Interviewer: The target is the archaeal small ribosomal subunit protein uS8: MQHDTLSDALSSINNAARQGKTHAMISPTSDLVKNVLIQLQQLGYIGVFELVEDGQGGKFKVEVKPQINECQPIKPNFAVGNDEFEKWAKRYLPAQGFGEILVTTSQGVMTHSKARKEDVGGKLLGYVY

The starting nanobody, numbered sequentially, is: QVQLQESGGGLVQAGSSLRLACAATGSTFNIRVMGWYRQAPGKQRGMVAIITRKLNPRYADSVKGRFTISRDNAKNTVYLQMNSLKPEDTATYYCHALQRIDTGYYTGNIHYWGQGTQVTVSS

Predicted starting complex, target first:
């Protein structure tokens, strides 16, 4: 069973953004957390991130951008079909076309917009806008 | 449990300005987004402008550069400054608020709408 480190990571980014901080420190690290950070970076919500050694398995130091209004985990990680993303976007995102839901799929971590285009379902991880 | 009260509509000439205001009252916790939508006769209600708690606005393309949305979080009030009004801006303008609810059993958004205020722009 995967540890809930992703929820902690998203909450840390959200808290840093709410406080006006320029960076968030994220630990512990995992491949799932890294893949989600890549998506947030590609969407322009975070900048560069790097692994910083701390003698305890390392941390991601993440540049947080002021564009983040909210970045939150979705619990539980609902399994959704490729035709269900609009209802979940309506539930979690503030307006049509505003923000993205992060999804883990058989093709990797992606946004709900891409998952819809690729015609794949997956499990909801969180949202950002 | 959130009530929205609009004000500021009216009849004006093309090129004029109007300022709309909308106050939210009641159980106003966690209102994420406030904004304005409009509906002309025979058309669907469409987004005009929205603004988040961090004061990040988003506008419909048809109003960019002419309309400015602002928000006072302490008063739970949203404003729409409408400059260079055109006849095609004629519509009923509705205040909108989006409240996040997380009860442990339900997580999602609740949408609240005002009664609407008429804006009529004559040539």
């Amino acid at each position: 069973m995967q540890h809930d480190t992703l929820s902690d990571a998203l909450s840390s980014i959200n808290n840093a953004a709410r406080q006006g901080k320029t960076h968030a420190m994220i630990s512990p690290t995992s491949d799932l957390v890294k893949n989600v950070l890549i998506q947030l970076q590609q969407l322009g919500y975070i900048g560069v991130f790097e692994l910083v050694e701390d003698g305890q398995g390392g941390k991601f130091k993440v540049e947080v951008k002021p564009q983040i209004n909210e970045c939150q985990p979705i619990k539980p990680n609902f399994a959704v079909g490729n035709d269900e993303f609009e209802k979940w976007a309506k539930r979690y995102l503030p307006a049509q076309g505003f923000g993205e839901i992060l999804v883990t799929t058989s093709q990797g971590v992606m946004t709900h917009s891409k998952a819809r285009k690729e015609d794949v379902g997956g499990k909801l991880l969180g949202y950002v806008y | 449990q959130v009530q929205l009260q609009e004000s500021g509509g009216g009849l004006v000439q093309a090129g004029s300005s109007l300022r709309l205001a909308c106050a939210a009252t009641g159980s106003t916790f966690n209102i994420r987004v406030m904004g304005w939508y409009r509906q002309a006769p025979g058309k669907q209600r469409g987004m005009v402008a929205i603004i988040t708690r961090k004061l990040n606005p988003r506008y419909a393309d048809s109003v960019k550069g002419r309309f400015t949305i602002s928000r006072d979080n302490a008063k739970n009030t949203v404003y729409l400054q409408m400059n260079s009004l055109k006849p095609e801006d004629t519509a009923t303008y509705y205040c909108h608020a989006l409240q996040r609810i997380d009860t442990g059993y339900y997580t999602g958004n609740i949408h609240y709408w005002g009664q609407g205020t008429q804006v009529t722009v004559s040539s």

Designer: All structures here, and all verdicts on whether binding rises, falls or holds, are computed rather than measured.

Interviewer: The first design is R100K, in the binder's CDR3. What does the arginine touch?

Designer: That is unclear, since the starting nanobody has no reliable pose. The mutation is expected to help greatly, and this design becomes the parent. K100 forms a salt bridge with target E70. Arginine is also positive, so lysine's slimmer tip may simply fit better.

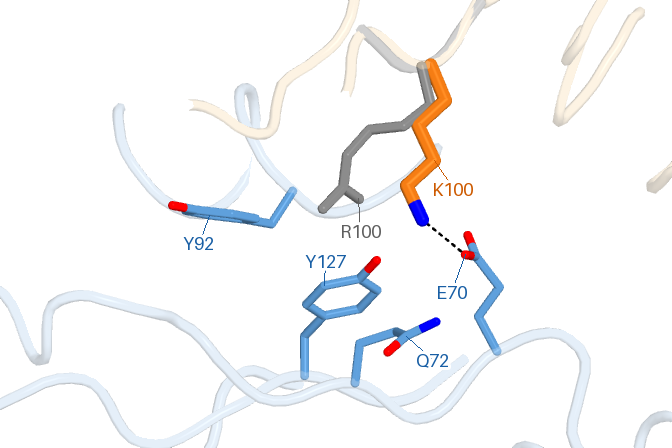
R100K near target E70, Q72, Y92 and Y127, with the old side chain gray, the new one orange and target residues blue. Only one of the repeated predictions is pictured each time, with dashes for its possible hydrogen bonds; the description keeps to bonds found in a majority of the models.

Interviewer: What about N56E in CDR2, where the asparagine hydrogen-bonds to target N69?

Designer: It is expected to hurt badly, so N56 stays. The binder no longer settles into a trustworthy pose. Glutamate is longer, charged and unable to donate a hydrogen bond, any of which could spoil the pairing with N69.

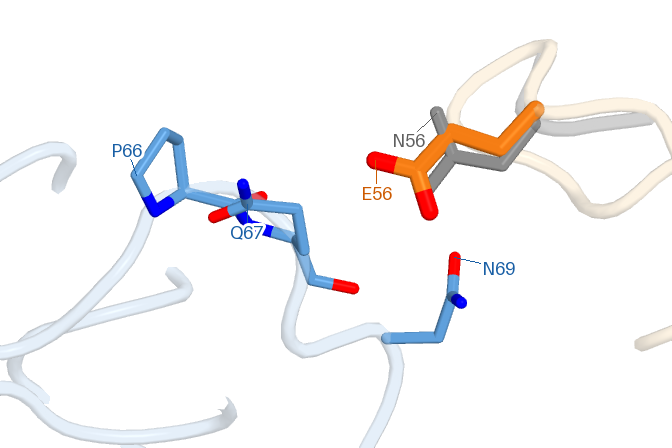
N56E laid onto the parent's pose, beside target P66, Q67 and N69.

Interviewer: R58, also in CDR2, lies against target F98 and hydrogen-bonds to the backbone of target G97. How does R58K fare?

Designer: Lysine is expected to hurt, and the parent keeps arginine. Both interactions survive, so the contacts don't explain the loss.

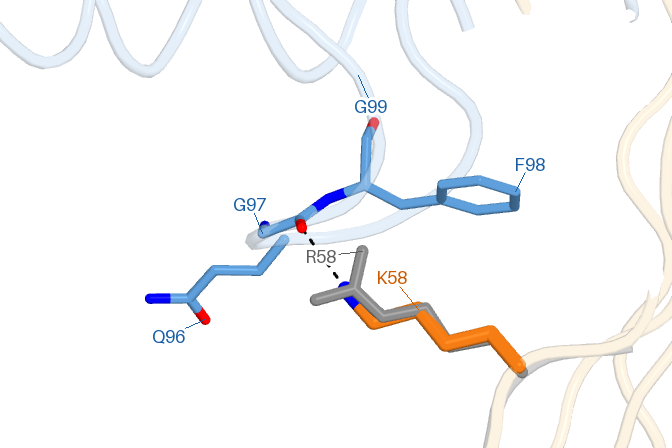
R58K with target Q96, G97, F98 and G99.

Interviewer: In CDR3, the binder's L98 rests on target P94. What happens with L98G?

Designer: It is expected to help a great deal, giving a new parent. Glycine only grazes P94, but binder V33 now meets target F98, and binder Y37 contacts target Q96 and bonds to its backbone. Meanwhile, binder T52 loses its hydrogen bond to target N69, and binder K54 loses those to the target backbone at P66 and I68. Removing bulk perhaps lets the nanobody settle differently.

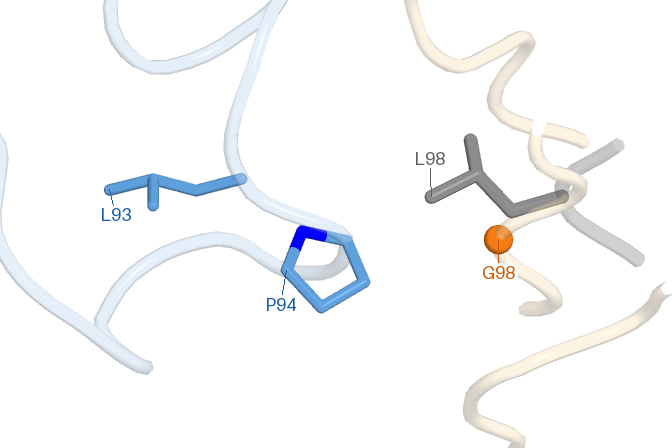
L98G beside target L93 and P94.

Interviewer: Next is I50V/N109L. I50 in CDR2 touches target F98, while N109 in CDR3 hydrogen-bonds to the target backbone at R91, Y92 and L93.

Designer: The pair is expected to help, and both mutations carry forward. V50 touches target A95 as well as F98, and L109 keeps just the backbone-to-backbone bond with R91. Binder T52 regains N69 and meets target Y129, while K54 recovers its I68 bond. The binder gives up the V33 contact with F98, the Y37 bond to Q96 and a bond from its R32 to Y129. CDR2 may sit better, but neither mutation can be credited alone.

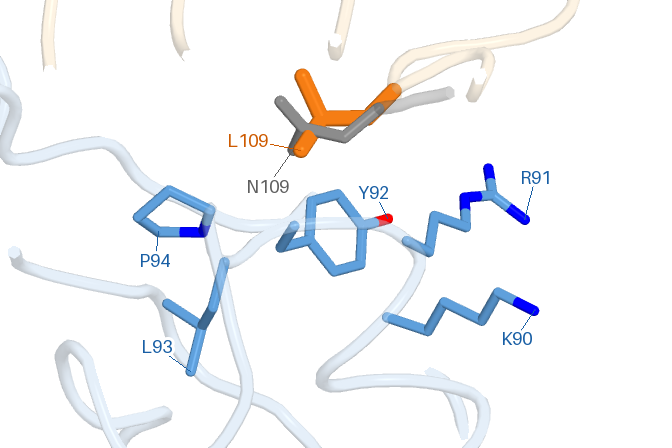
N109L with target K90, R91, Y92, L93 and P94.

Interviewer: The backbone of T107, in CDR3, hydrogen-bonds to target R91. What does T107P do?

Designer: Proline is expected to hurt, so threonine remains. P107 merely brushes target R91 and Y92, though binder R58 bonds to the G97 backbone again. Proline has no amide hydrogen and stiffens the chain, which probably costs the R91 bond.

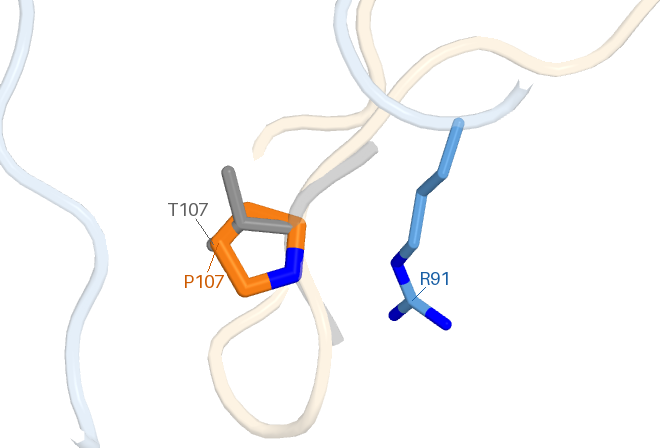
T107P next to target R91.

Interviewer: In the current parent, R58's only steady contact is target F98. What about R58D?

Designer: That is expected to hurt, and is dropped. Aspartate still touches F98. A short acid may be a poor partner for an aromatic face, but the contacts show no clear cause.

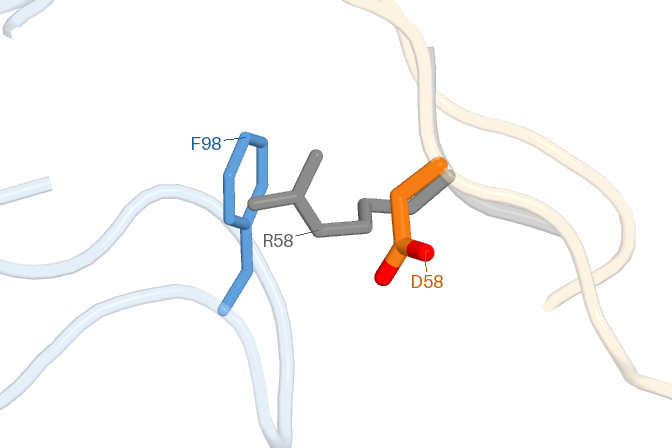
R58D beside target F98.

Interviewer: And R58I, putting a hydrophobic side chain against the same ring?

Designer: It too is expected to hurt, leaving the parent unchanged. Isoleucine keeps the F98 contact, so touching the ring is apparently not all that matters here.

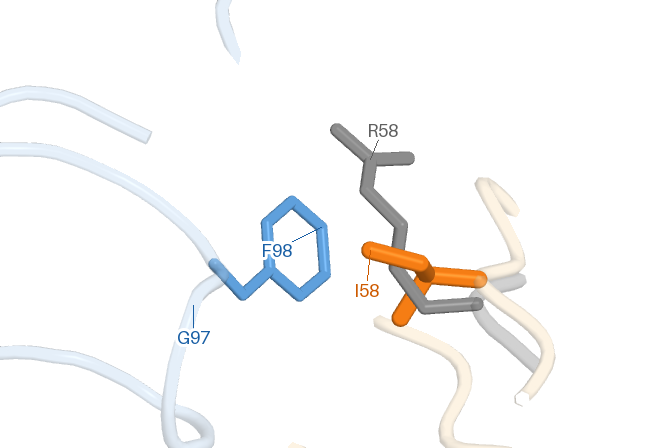
R58I with target G97 and F98.

Interviewer: Y106 in CDR3 lies against target R91. How does Y106D come out?

Designer: The mutation is expected to hurt severely, and tyrosine stays. D106 makes a salt bridge with R91, but binder T107 loses its bond to that arginine, and K100 no longer packs against target E70. The ring probably positions the loop in a way a charge pair cannot.

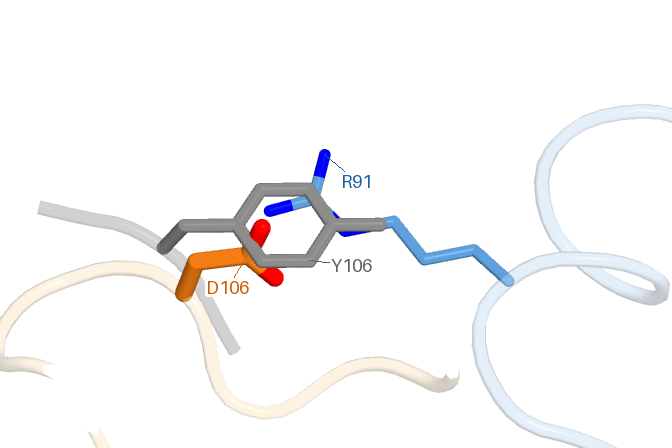
Y106D beside target R91.

Interviewer: What about Y106F, at that same R91 contact?

Designer: It is expected to make little difference, so the parent stands. Phenylalanine covers R91 as tyrosine does, suggesting that the ring matters and the hydroxyl is dispensable.

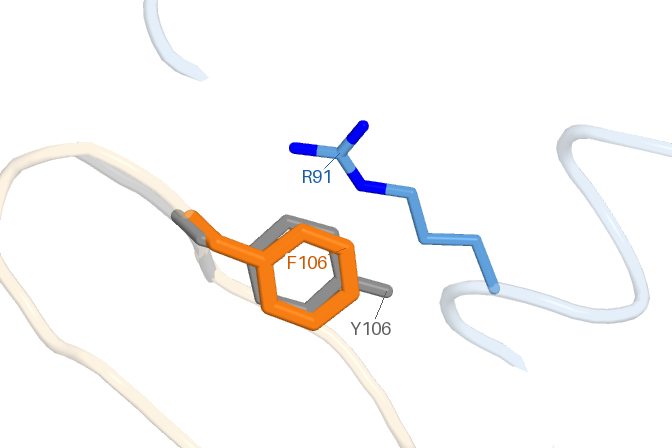
Y106F beside target R91.

Interviewer: N56S/R58N changes CDR2, where N56 touches and hydrogen-bonds to target N69, and R58 rests on target F98.

Designer: Predicted binding is about level, and the parent is retained. S56 keeps the hydrogen bond with less packing, and N58 still meets F98. Small neutral polar residues seem tolerable together, although one mutation could be offsetting the other.

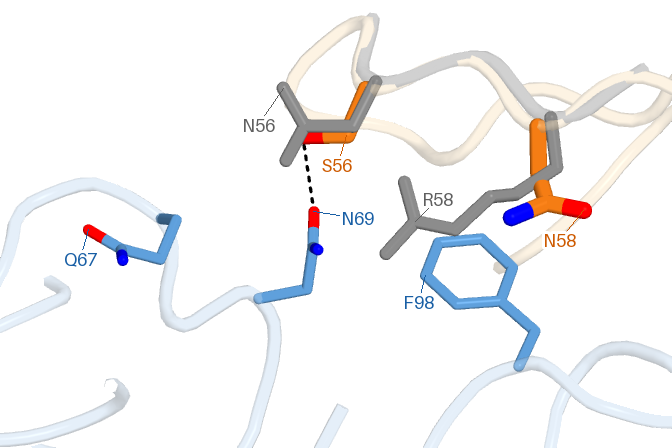
N56S/R58N with target Q67, N69 and F98.

Interviewer: Now K54R/G98M. K54 in CDR2 bonds to the backbone of target I68, and the binder's G98 has no lasting contact.

Designer: Together they are expected to hurt considerably, and neither is kept. R54 bonds to the target backbone at A17 and I68 and touches N69, while M98 skims target R91, Y92, L93 and Y129. Binder L109 gains contact with Y92, but both it and T107 lose their backbone bonds to R91. Bulk at binder position 98 may displace CDR3, consistent with the leucine result, though this design cannot separate the mutations.

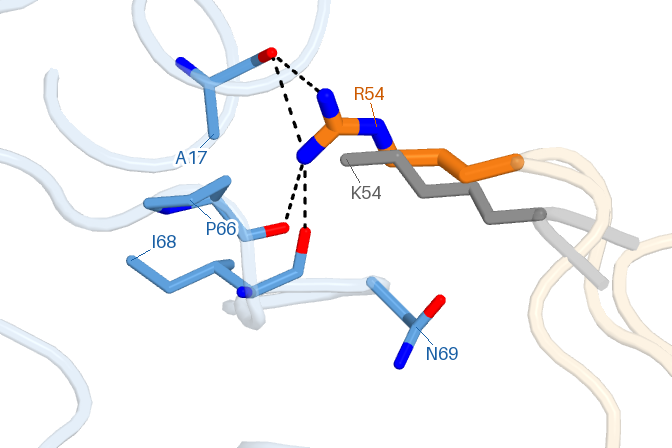
K54R with target A17, P66, I68 and N69.

Interviewer: K100 now packs against target E70, forms a salt bridge with it and hydrogen-bonds to target Y127. What follows from K100T?

Designer: Shortening it is expected to hurt, so lysine stays. Threonine has no stable partner, presumably lacking both reach and charge. Binder R32 picks up bonds to target Y127, Y129 and the Y92 backbone, apparently without making up the loss.

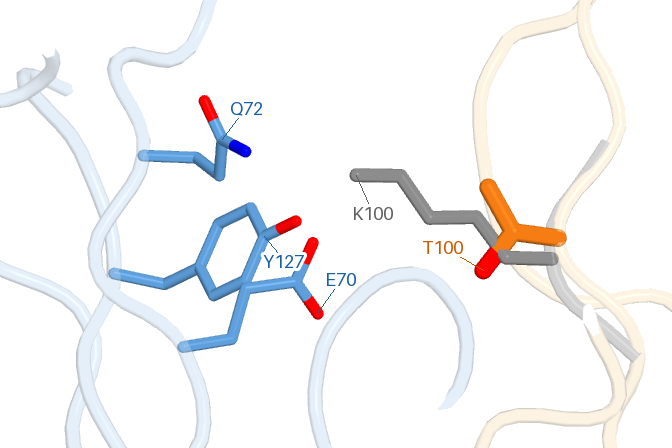
K100T with target E70, Q72 and Y127.

Interviewer: G108 in CDR3 only brushes target R91. And with G108D?

Designer: Aspartate is expected to hurt substantially, and glycine is kept. D108 lies against R91 and forms a salt bridge, while binder T107 gains contact with target Y92. Those gains don't explain the result; perhaps the loop needs glycine's flexibility.

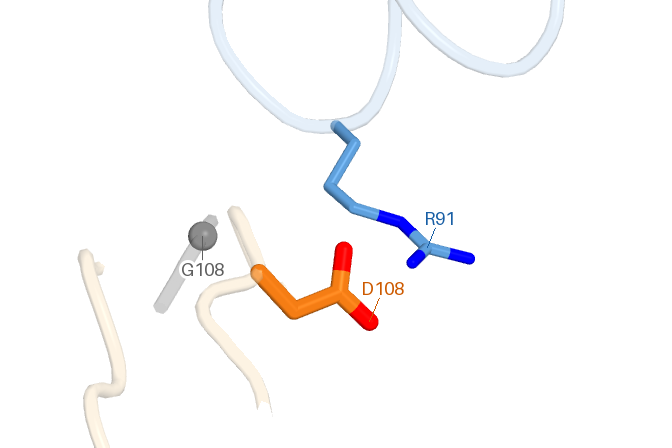
G108D beside target R91.

Interviewer: The binder's V50 sits against target A95 and F98. What about V50N?

Designer: That swap is expected to hurt a lot, so valine remains. Asparagine scarcely reaches either residue, and binder T52 loses contact with target Y129. A polar amide likely suits this hydrophobic patch poorly.

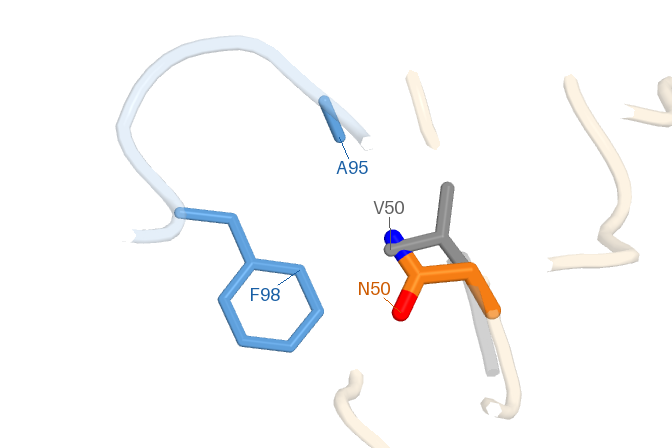
V50N with target A95 and F98.

Interviewer: T103S/T107P falls in CDR3. T103 has no persistent contact, and T107 has its backbone bond to target R91.

Designer: The combination is expected to hurt heavily, and is discarded. S103 also has no regular partner, P107 only skims target R91 and Y92, and binder K100 loses its packing against E70. The drop exceeds that for T107P alone, so position 103 may influence loop shape, at least alongside proline.

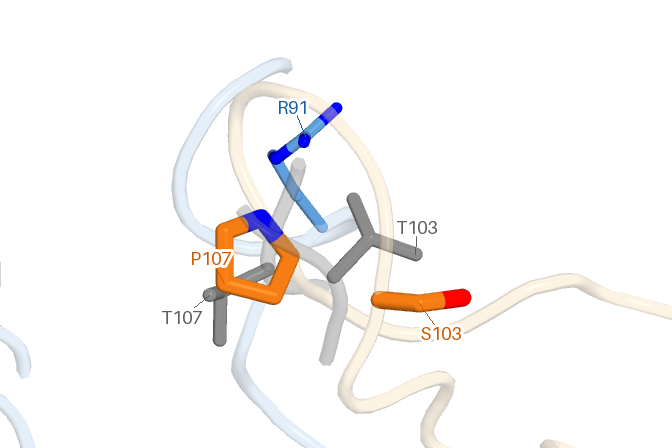
T103S/T107P with target R91.

Interviewer: T52 in CDR2 hydrogen-bonds to target N69 and touches N69, F98 and Y129. How does T52P fare?

Designer: It is expected to hurt, and the parent stands. Proline still touches N69 and F98 but loses the hydrogen bond and the Y129 contact, while binder N56 gains a bond to the backbone of target Q67. Threonine probably works by combining a hydroxyl with a compact packing surface.

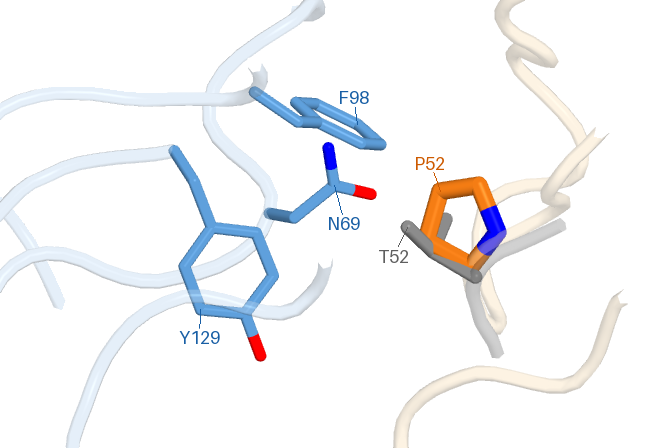
T52P with target N69, F98 and Y129.

Interviewer: Which design is best overall?

Designer: I50V/L98G/R100K/N109L has a confidently modelled interface and is predicted to bind far better than the start. Its sequence is: QVQLQESGGGLVQAGSSLRLACAATGSTFNIRVMGWYRQAPGKQRGMVAVITRKLNPRYADSVKGRFTISRDNAKNTVYLQMNSLKPEDTATYYCHAGQKIDTGYYTGLIHYWGQGTQVTVSS

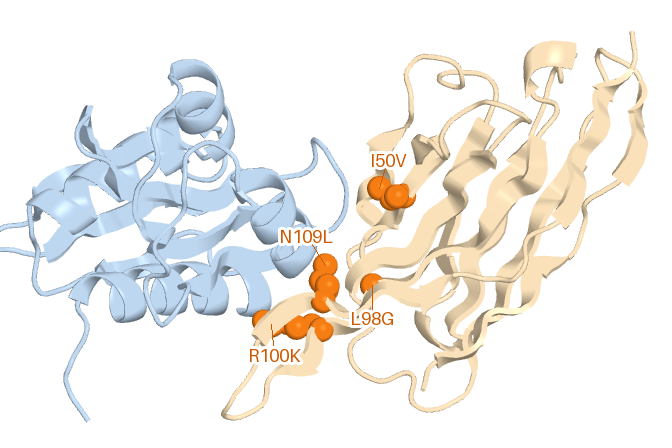
The final complex, with the target pale blue, the binder pale orange and side chains that differ from the start as orange spheres.

Interviewer: What does this target want from a binder?

Designer: The predictions favor lysine at binder position 100, reaching target E70 and Y127, with binder R32 also pairing with E70. Around target R91, they favor an aromatic ring at 106, glycine at 108 and backbone hydrogen bonds from 107 and 109. Binder H111 holds neighboring target K90.

The target's P94, A95 and F98 patch suits compact hydrophobic residues, the binder's V33 and V50, with glycine leaving room at binder position 98. Arginine at 58 beats lysine, aspartate and isoleucine, while asparagine holds level when paired with S56. Target N69 favors small neutral hydrogen-bonding partners at 52 and 56, and binder K54 reaches the adjacent I68 backbone.

The predictions argue against proline at 52 or 107, a polar residue at 50, and acids at 56, 58, 106 or 108, even where they form a salt bridge with R91.